The target is a DUF3168 domain-containing protein from Desulforhopalus singaporensis.

Target sequence: MKELLLAIESELKSKQSVVPEGNISIVPWESYLPSSSNTPAICIKDGPIDIVRLAGDTDEKTMHVLIAVWVQILDQPGSSVVGVDPDPGVLELAKLVCSILNDNMLSLSGMQDGYCIRERGSELMGAKTLTLQRKIVEFRYVWEVENNPT

Starting binder: SHYRVFLSMRQAKLLLQAIGEQVARGDDAFFRGMTDADRDAIKSLGRQFVAAEGDEERQEEIADRFRELMANTEDPAAQRSVNELLERLEQ

Modelled complex:
């Protein structure tokens, strides 16, 4: 899981410039945003891992990853969803994340499959002093890892 | 590094209902490790929320205060306890 999260973070930092690298991070919970982060932001959270023992030599790991995209609401509520040029909405950011990560093996040996399996509806998050729009996209990765007794 | 916790109105209401019920039965496990300020404030908000049952406007005012507290707290124990409880409630 650690290698997968780091590879996703690296790929998102290197393959686009809409979200600054300082605003891309791995987080312990879906509702967390690092205090040093500004918007637009991308947060990466680990999900469940299911393991199936194959032919004795390999395990198949199905790994879930949640990716939250965040924008600040300043003036108009709808603009945080659809965007107002030049400012992206969460729908554009979610599409960008999927365009980078769908069918991307992340140069990880044994990675067999990875794509977005679910997009959650966006939500208004936070407090009266700072209200954010958040959208979560869920990815599933299938990773085959050899049990090498040598 | 420090985090800020951002909650929706729906999440805040779920949390406060559960917290208020825990406080009413004397269950302090949720508050373990919190600062006195955050513990006392969260307990008070939980009690007020449950006591305001049937008054949606009042409950939303209380939930907004909770959202403000969580977005501004630097207490890692409060942040952790809230997110662990929320995770159980949203399953």
């Amino acid at each position: 899981m650690k290698e997968l999260l780091l590879a996703i973070e690296s790929e998102l930092k290197s393959k686009q410039s809409v979200v600054p690298e300082g605003n891309i991070s791995i987080v312990p919970w879906e509702s967390y945003l690092p205090s040093s982060s500004n918007t637009p932001a991308i947060c990466i959270k680990d999900g469940p891992i299911d393991i199936v023992r194959l032919a004795g030599d390999t395990d198949e790991k199905t790994m879930h990853v949640l990716i939250a995209v965040w924008v600040q609401i300043l003036d108009q509520p709808g603009s945080s969803v659809v965007g107002v040029d030049p400012d992206p909405g969460v729908l554009e950011l979610a599409k960008l994340v999927c365009s980078i990560l769908n069918d991307n093996m992340l140069s990880l040996s044994g990675m067999q499959d990875g794509y977005c399996i679910r997009e959650r509806g966006s939500e208004l998050m936070g407090a009266k002093t700072l209200t954010l729009q958040r959208k979560i996209v869920e990815f599933r990765y299938v990773w085959e890892v050899e049990n090498n007794p040598t | 590094s420090h985090y800020r916790v951002f909650l929706s109105m729906r999440q805040a209401k779920l949390l406060l209902q559960a917290i208020g019920e825990q406080v009413a039965r004397g269950d302090d496990a949720f508050f373990r490790g919190m600062t006195d300020a955050d513990r006392d404030a969260i307990k008070s908000l939980g009690r007020q929320f449950v006591a305001a049952e049937g008054d949606e406007e009042r409950q939303e005012e209380i939930a907004d205060r909770f959202r403000e507290l969580m977005a501004n707290t630097e207490d890692p124990a409060a942040q952790r306890s809230v997110n662990e409880l929320l995770e159980r409630l949203e399953q």

Every structure and binding outcome here is a computed prediction, not a measurement.

## Mutant 1

Problem: The binder's His2 hydrogen-bonds through its backbone to target Ser35, and its Asn83 lies against target Trp29 and Tyr32. Can we order His2→Asp + Asn83→Phe without worrying about losing binding?

Solution: Yes, predicted binding holds steady. Asp2 keeps the backbone bonds, while Phe83 touches Trp29 but not Tyr32. The starting design remains the baseline, our best so far.

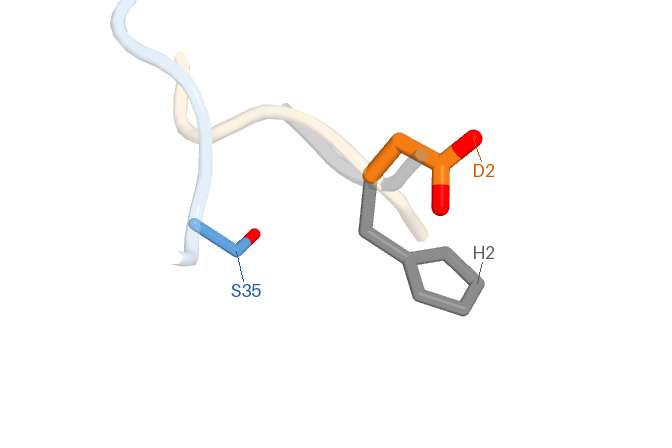
His2→Asp beside target Ser35, with the old side chain gray, the new one orange and the target blue. Only one of the repeated predictions is pictured each time, with dashes for its possible hydrogen bonds; some don't hold up in repeat predictions, and the text doesn't count them.

## Mutant 2

Problem: Tyr3, on the binder's strand, rests against target Pro28, Tyr32 and Pro34. Is Tyr3→Phe likely to make the binder stickier?

Solution: No, predicted binding is about the same, so Tyr3 stays. Phenylalanine keeps all three contacts and adds target Val27, suggesting that the hydroxyl is dispensable.

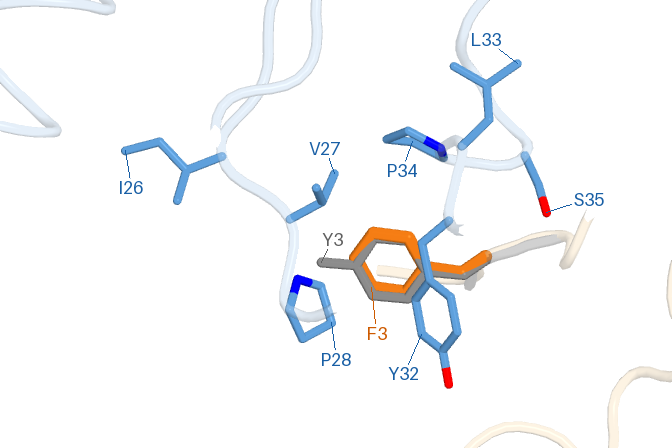
Tyr3→Phe with target Val27, Pro28, Tyr32 and Pro34.

## Mutant 3

Problem: The binder's Val5 meets target Tyr32, and Ala71, on its third helix, grazes target Ala127. Claim: Val5→Ile + Ala71→Phe makes a better binder. Agree or disagree?

Solution: Disagree; it is predicted to be about equal, and neither change is kept. Ile5 still meets Tyr32, and Phe71 reaches target Ala127, Thr129 and Leu130. Extra contact does not guarantee a gain.

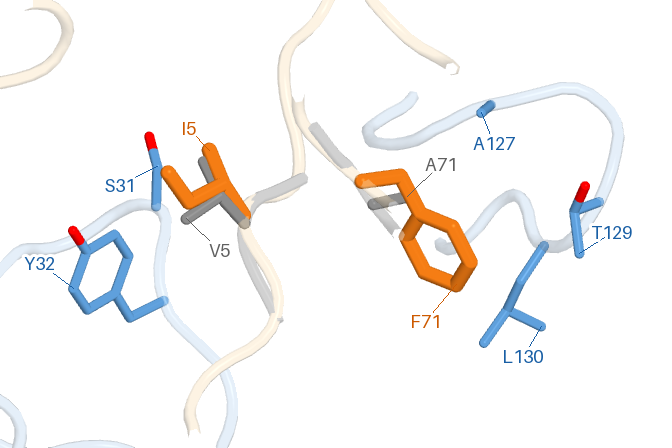
Val5→Ile + Ala71→Phe with target Tyr32, Ala127, Thr129 and Leu130.

## Mutant 4

Problem: The binder's His2 bonds to target Ser35, and its Ala71 only brushes target Ala127. Should His2→Pro + Ala71→Ile be considered a downgrade?

Solution: No, it is a large predicted upgrade and becomes the baseline. Pro2 keeps the Ser35 bonds, and Ile71 settles against target Gly126, Ala127 and Leu130. Binder Arg4 and Asp64 gain hydrogen bonds to the backbones of target Ser37 and Lys128, respectively. Proline may stiffen the chain while isoleucine fills a gap, but this mutant cannot divide the credit.

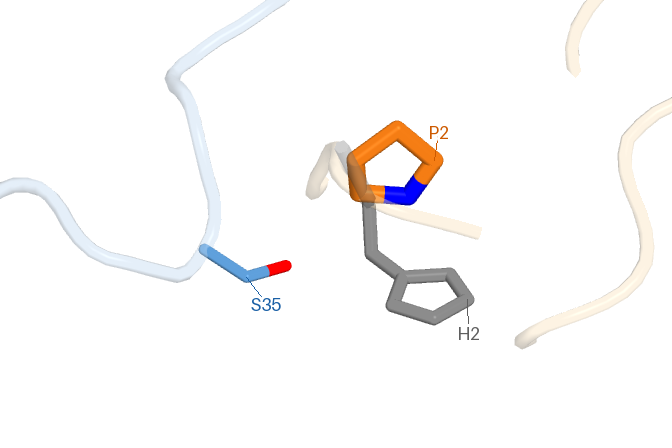
His2→Pro beside target Ser35.

## Mutant 5

Problem: In the new baseline, binder Asn83, on the fourth helix, touches target Trp29 and Tyr32 and hydrogen-bonds to target Ser31. Does Asn83→Asp improve binding, or is it a liability?

Solution: It is a severe predicted liability. Asp83 retains only Trp29. Phenylalanine also gave up Tyr32 without apparent harm in mutant 1, so a negative charge near target Glu30 may be the trouble.

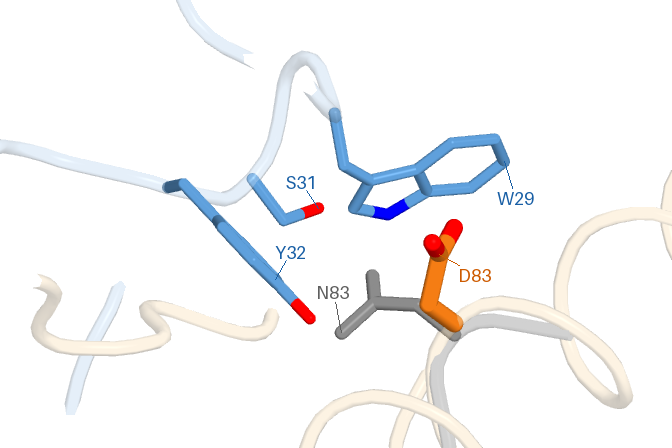
Asn83→Asp with target Trp29, Ser31 and Tyr32.

## Mutant 6

Problem: The binder's Pro2 makes two hydrogen bonds to target Ser35. Does Pro2→Leu hurt binding?

Solution: No, predicted binding is essentially unchanged, and Pro2 stays. Leu2 loses one bond, but the backbones of binder Ser1 and Tyr3 now bond to Ser35, perhaps compensating. Proline's rigidity seems inessential.

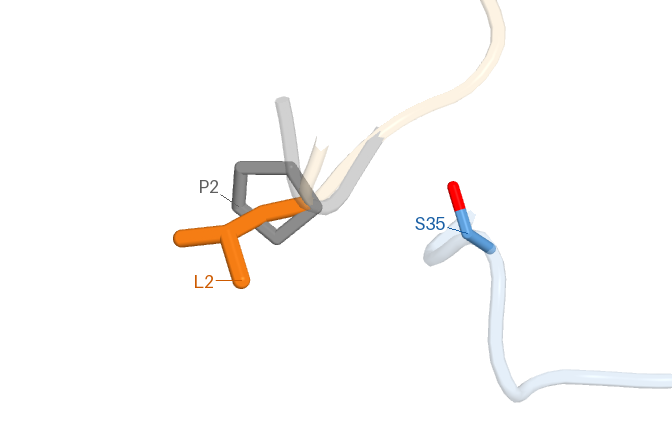
Pro2→Leu beside target Ser35.

## Mutant 7

Problem: The binder's loop residue Phe6 nestles among target Leu33, Trp70, Met125, Gly126, Leu130 and Leu132, with a backbone bond to target Ser31. Can we order Phe6→Glu without worry?

Solution: No, predicted binding drops sharply, and the binder cannot be reliably placed on the target. Burying a carboxylate in this oily pocket would probably cost too much.

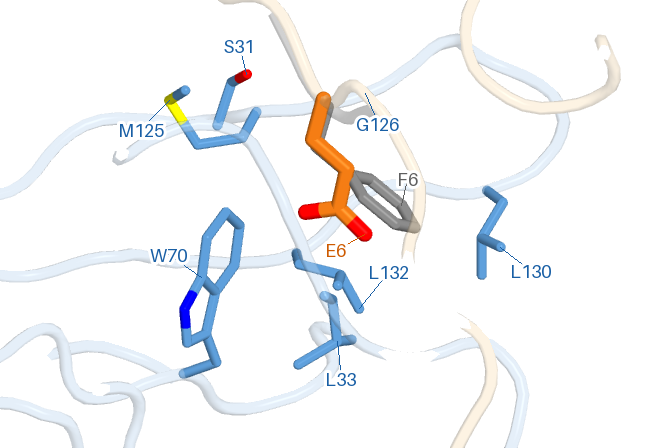
Phe6→Glu overlaid on the baseline pose, among target Leu33, Trp70, Met125, Leu130 and Leu132.

## Mutant 8

Problem: Binder Arg4 pairs backbones with target Leu33 and bonds to target Ser37. Gln79, on the binder's fourth helix, bonds through its backbone to target Tyr32. Is Arg4→Lys + Gln79→Phe likely to be stickier?

Solution: No, it is predicted to be far less sticky. Lys4 merely grazes target Leu130, Phe79 lies against target Trp29 and Tyr32, and binder Pro2 loses Ser35. The strand appears dislodged, though either change could be responsible.

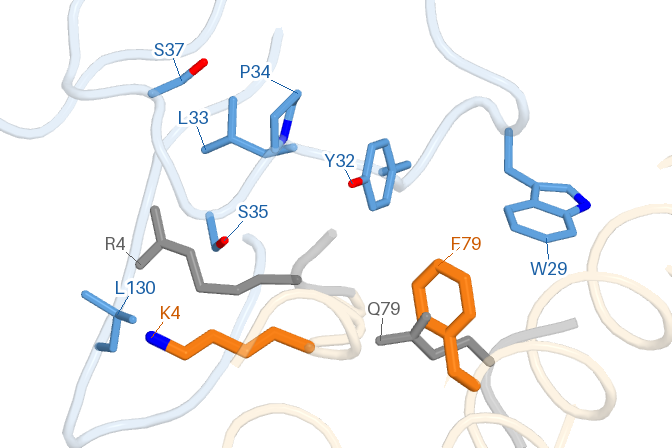
Arg4→Lys + Gln79→Phe with target Trp29, Tyr32, Leu33, Ser37 and Leu130.

## Mutant 9

Problem: Binder Pro2 holds target Ser35 through its backbone. Claim: Pro2→His makes a better binder. Agree or disagree?

Solution: Disagree; it is predicted to bind worse, so proline contributed to mutant 4's gain. His2 keeps just one Ser35 bond, but so did the tolerated leucine. Histidine's lack of compensating bonds from its neighbors may be the difference.

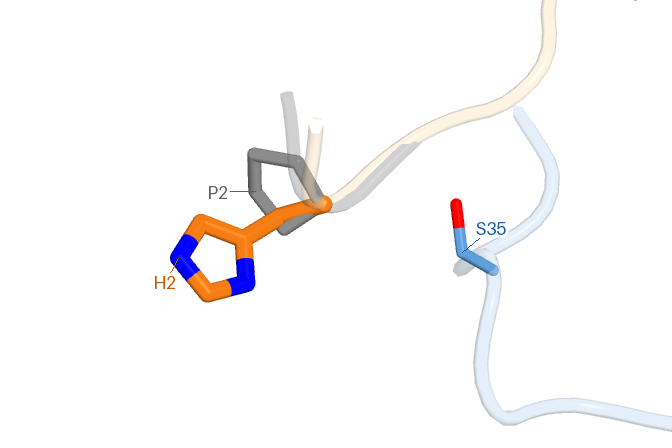
Pro2→His beside target Ser35.

## Mutant 10

Problem: Binder Phe6 occupies the target pocket lined by Leu33, Trp70 and Met125. Should Phe6→Leu be considered a downgrade?

Solution: Yes, it is a predicted downgrade. Leu6 keeps most pocket contacts but misses Leu33, and binder Asp64 loses target Ala127 and Lys128. Leucine is suitably hydrophobic but probably too small.

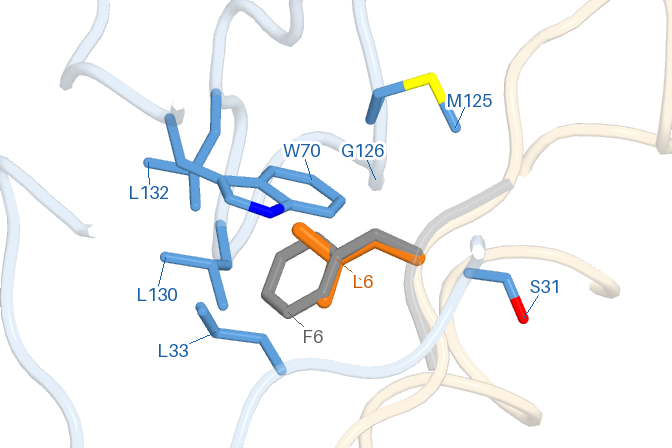
Phe6→Leu with target Leu33, Trp70, Met125, Leu130 and Leu132.

## Mutant 11

Problem: The binder's loop residue Ser8 skims target Glu123, Leu124 and Met125. Does Ser8→Trp improve binding, or is it a liability?

Solution: It is a major predicted liability, leaving no dependable bound arrangement. There is probably no room for an indole so near the target's strand.

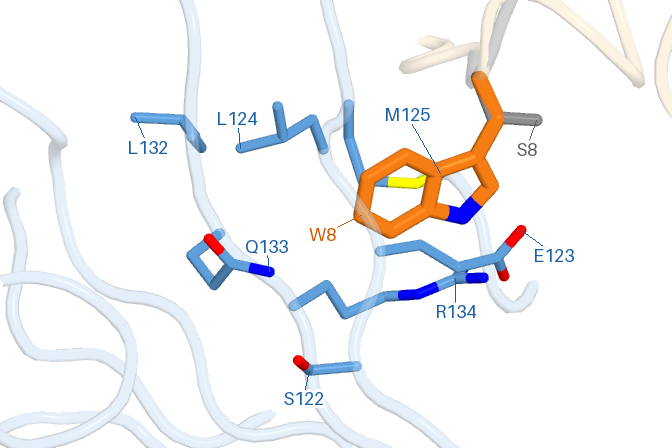
Ser8→Trp overlaid on the baseline pose, beside target Glu123, Leu124 and Met125.

## Mutant 12

Problem: Binder Tyr3 covers target Pro28, Tyr32 and Pro34. Does Tyr3→Lys hurt binding?

Solution: Yes, it hurts predicted binding badly. Lys3 touches only Tyr32, and binder Pro2 and Arg4 lose their bonds to target Ser35 and Ser37. Since phenylalanine was tolerated, a flat ring against the prolines likely anchors this strand.

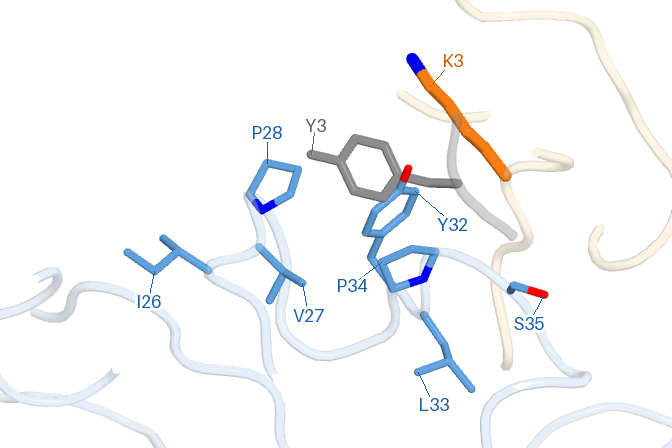
Tyr3→Lys with target Pro28, Tyr32 and Pro34.

## Mutant 13

Problem: Binder Gln79 makes a backbone hydrogen bond to target Tyr32. Can we order Gln79→Phe alone without worry?

Solution: No, predicted binding falls steeply. Phe79 meets target Trp29 and Tyr32, while binder Pro2 loses target Ser35 and binder Tyr3 loses target Pro28. The bulky ring may displace the strand. This change could account for mutant 8, leaving the effect of Arg4→Lys unresolved.

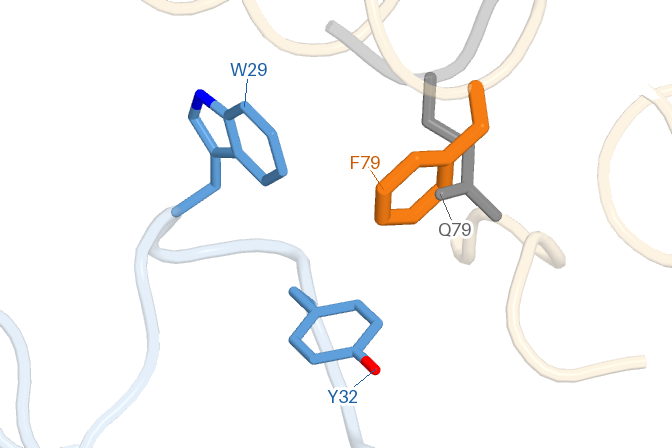
Gln79→Phe with target Trp29 and Tyr32.

## Mutant 14

Problem: Binder Leu7 pairs backbones with target Gly126, and binder Ile71 presses on target Gly126, Ala127 and Leu130. Is Leu7→Tyr + Ile71→Thr likely to be stickier?

Solution: No, it is predicted to be less sticky. Tyr7 keeps its bond and adds target Ser31, but Thr71 hardly reaches Gly126 and Ala127. Lost hydrophobic packing at 71 is a plausible cause, though the changes are not separated.

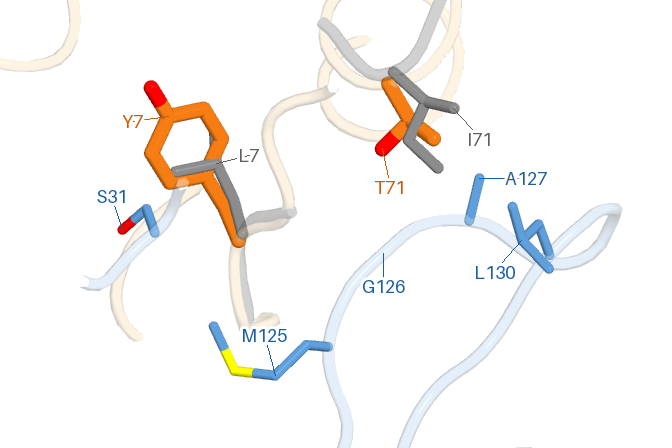
Leu7→Tyr + Ile71→Thr with target Ser31, Gly126, Ala127 and Leu130.

## Mutant 15

Problem: Binder Phe6 spans the target pocket from Leu33 to Leu132. Claim: Phe6→Ile makes a better binder. Agree or disagree?

Solution: Disagree; predicted binding is worse. Ile6 retains target Trp70, Met125 and Leu132 but misses Leu33, Gly126 and Leu130. Like leucine, it seems to underfill the pocket.

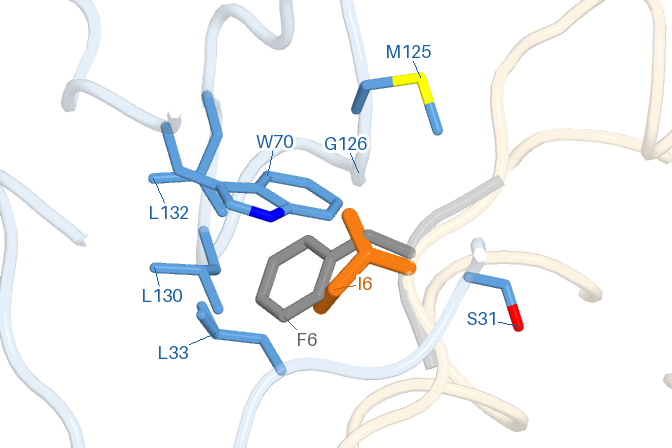
Phe6→Ile with target Leu33, Trp70, Met125, Leu130 and Leu132.

## Mutant 16

Problem: Glu84, on the binder's fourth helix, leans on target Trp29. Should Glu84→Arg be considered a downgrade?

Solution: No, it is predicted to be a lateral move, and Glu84 stays. Arg84 makes the same contact, so charge seems to matter little here.

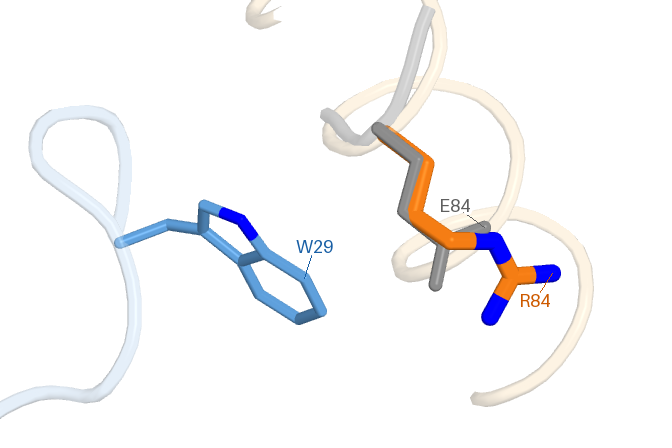
Glu84→Arg beside target Trp29.

## Mutant 17

Problem: Binder Leu7 bonds to the backbone of target Gly126, and binder Glu68 touches and hydrogen-bonds to target Thr129. Does Leu7→Phe + Glu68→Val improve binding, or is it a liability?

Solution: Neither; it is predicted to be neutral and is not kept. Phe7 retains the bond and adds target Ser31, while Val68 loses the Thr129 bond. The effects might cancel, but tolerance of a ring at 7 points toward Thr71 as mutant 14's weakness.

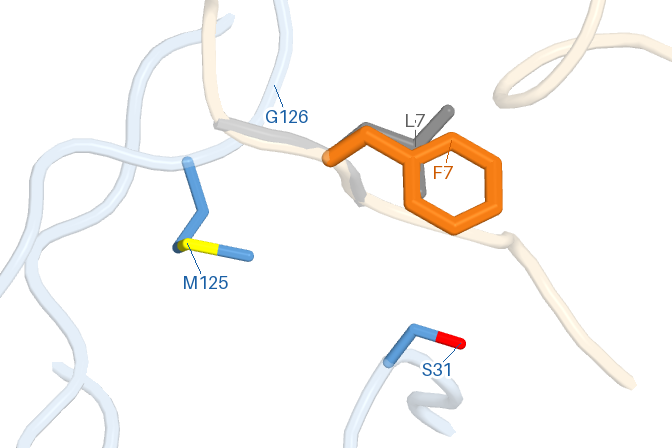
Leu7→Phe with target Ser31, Met125 and Gly126.

## Mutant 18

Problem: Arg67, on the binder's third helix, hydrogen-bonds to the backbone of target Gly126 and touches Gly126 and Ala127. Does Arg67→Asn hurt binding?

Solution: No, it is predicted to help, and it becomes the baseline. Asn67 keeps those contacts, while binder Phe6 loses Gly126 and binder Arg10 loses its salt bridge to target Glu123. The contacts do not explain the gain; perhaps a shorter side chain makes the same bond with less loss of freedom.

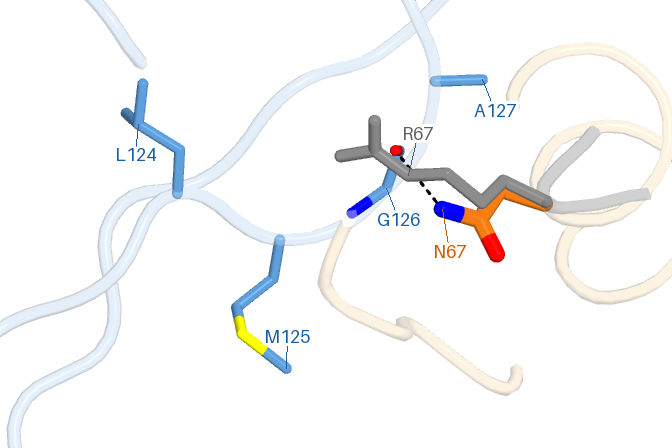
Arg67→Asn with target Gly126 and Ala127.

## What this target wants

The best design carries His2→Pro + Arg67→Asn + Ala71→Ile and is predicted to bind far better than the starting one.

Final binder: SPYRVFLSMRQAKLLLQAIGEQVARGDDAFFRGMTDADRDAIKSLGRQFVAAEGDEERQEEIADRFNELMINTEDPAAQRSVNELLERLEQ

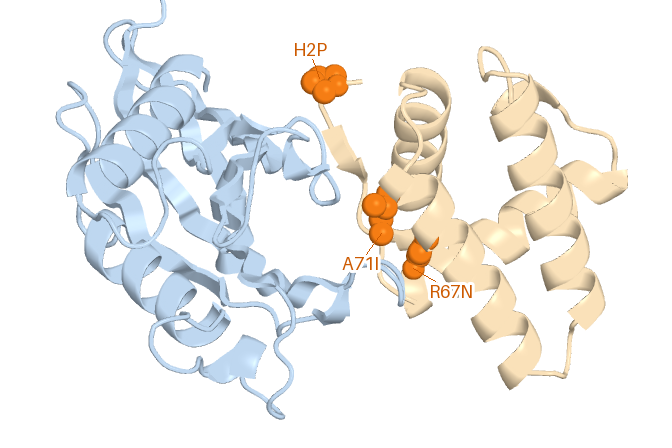
The final complex, with the target pale blue, the binder pale orange and the changed side chains as orange spheres.

The predictions favor a binder whose first residues make backbone bonds to target Ser31, Leu33, Ser35 and Gly126, anchored by two rings. One is Tyr or Phe at binder position 3, against target Pro28, Tyr32 and Pro34. The other is Phe6, in the pocket around target Trp70, where smaller hydrophobic residues fall short.

They also favor Pro or Leu over His at binder position 2, Asn over Arg at 67, and probably Ile at 71 against the target's Gly126–Leu130 loop. Position 84 tolerates either charge, and 5, 7 and 68 appear forgiving, though they were only changed in pairs.

The binder substitutions to avoid, on these predictions, are Lys at 3, Glu at 6, Asp at 83, and bulky rings at 8 or 79.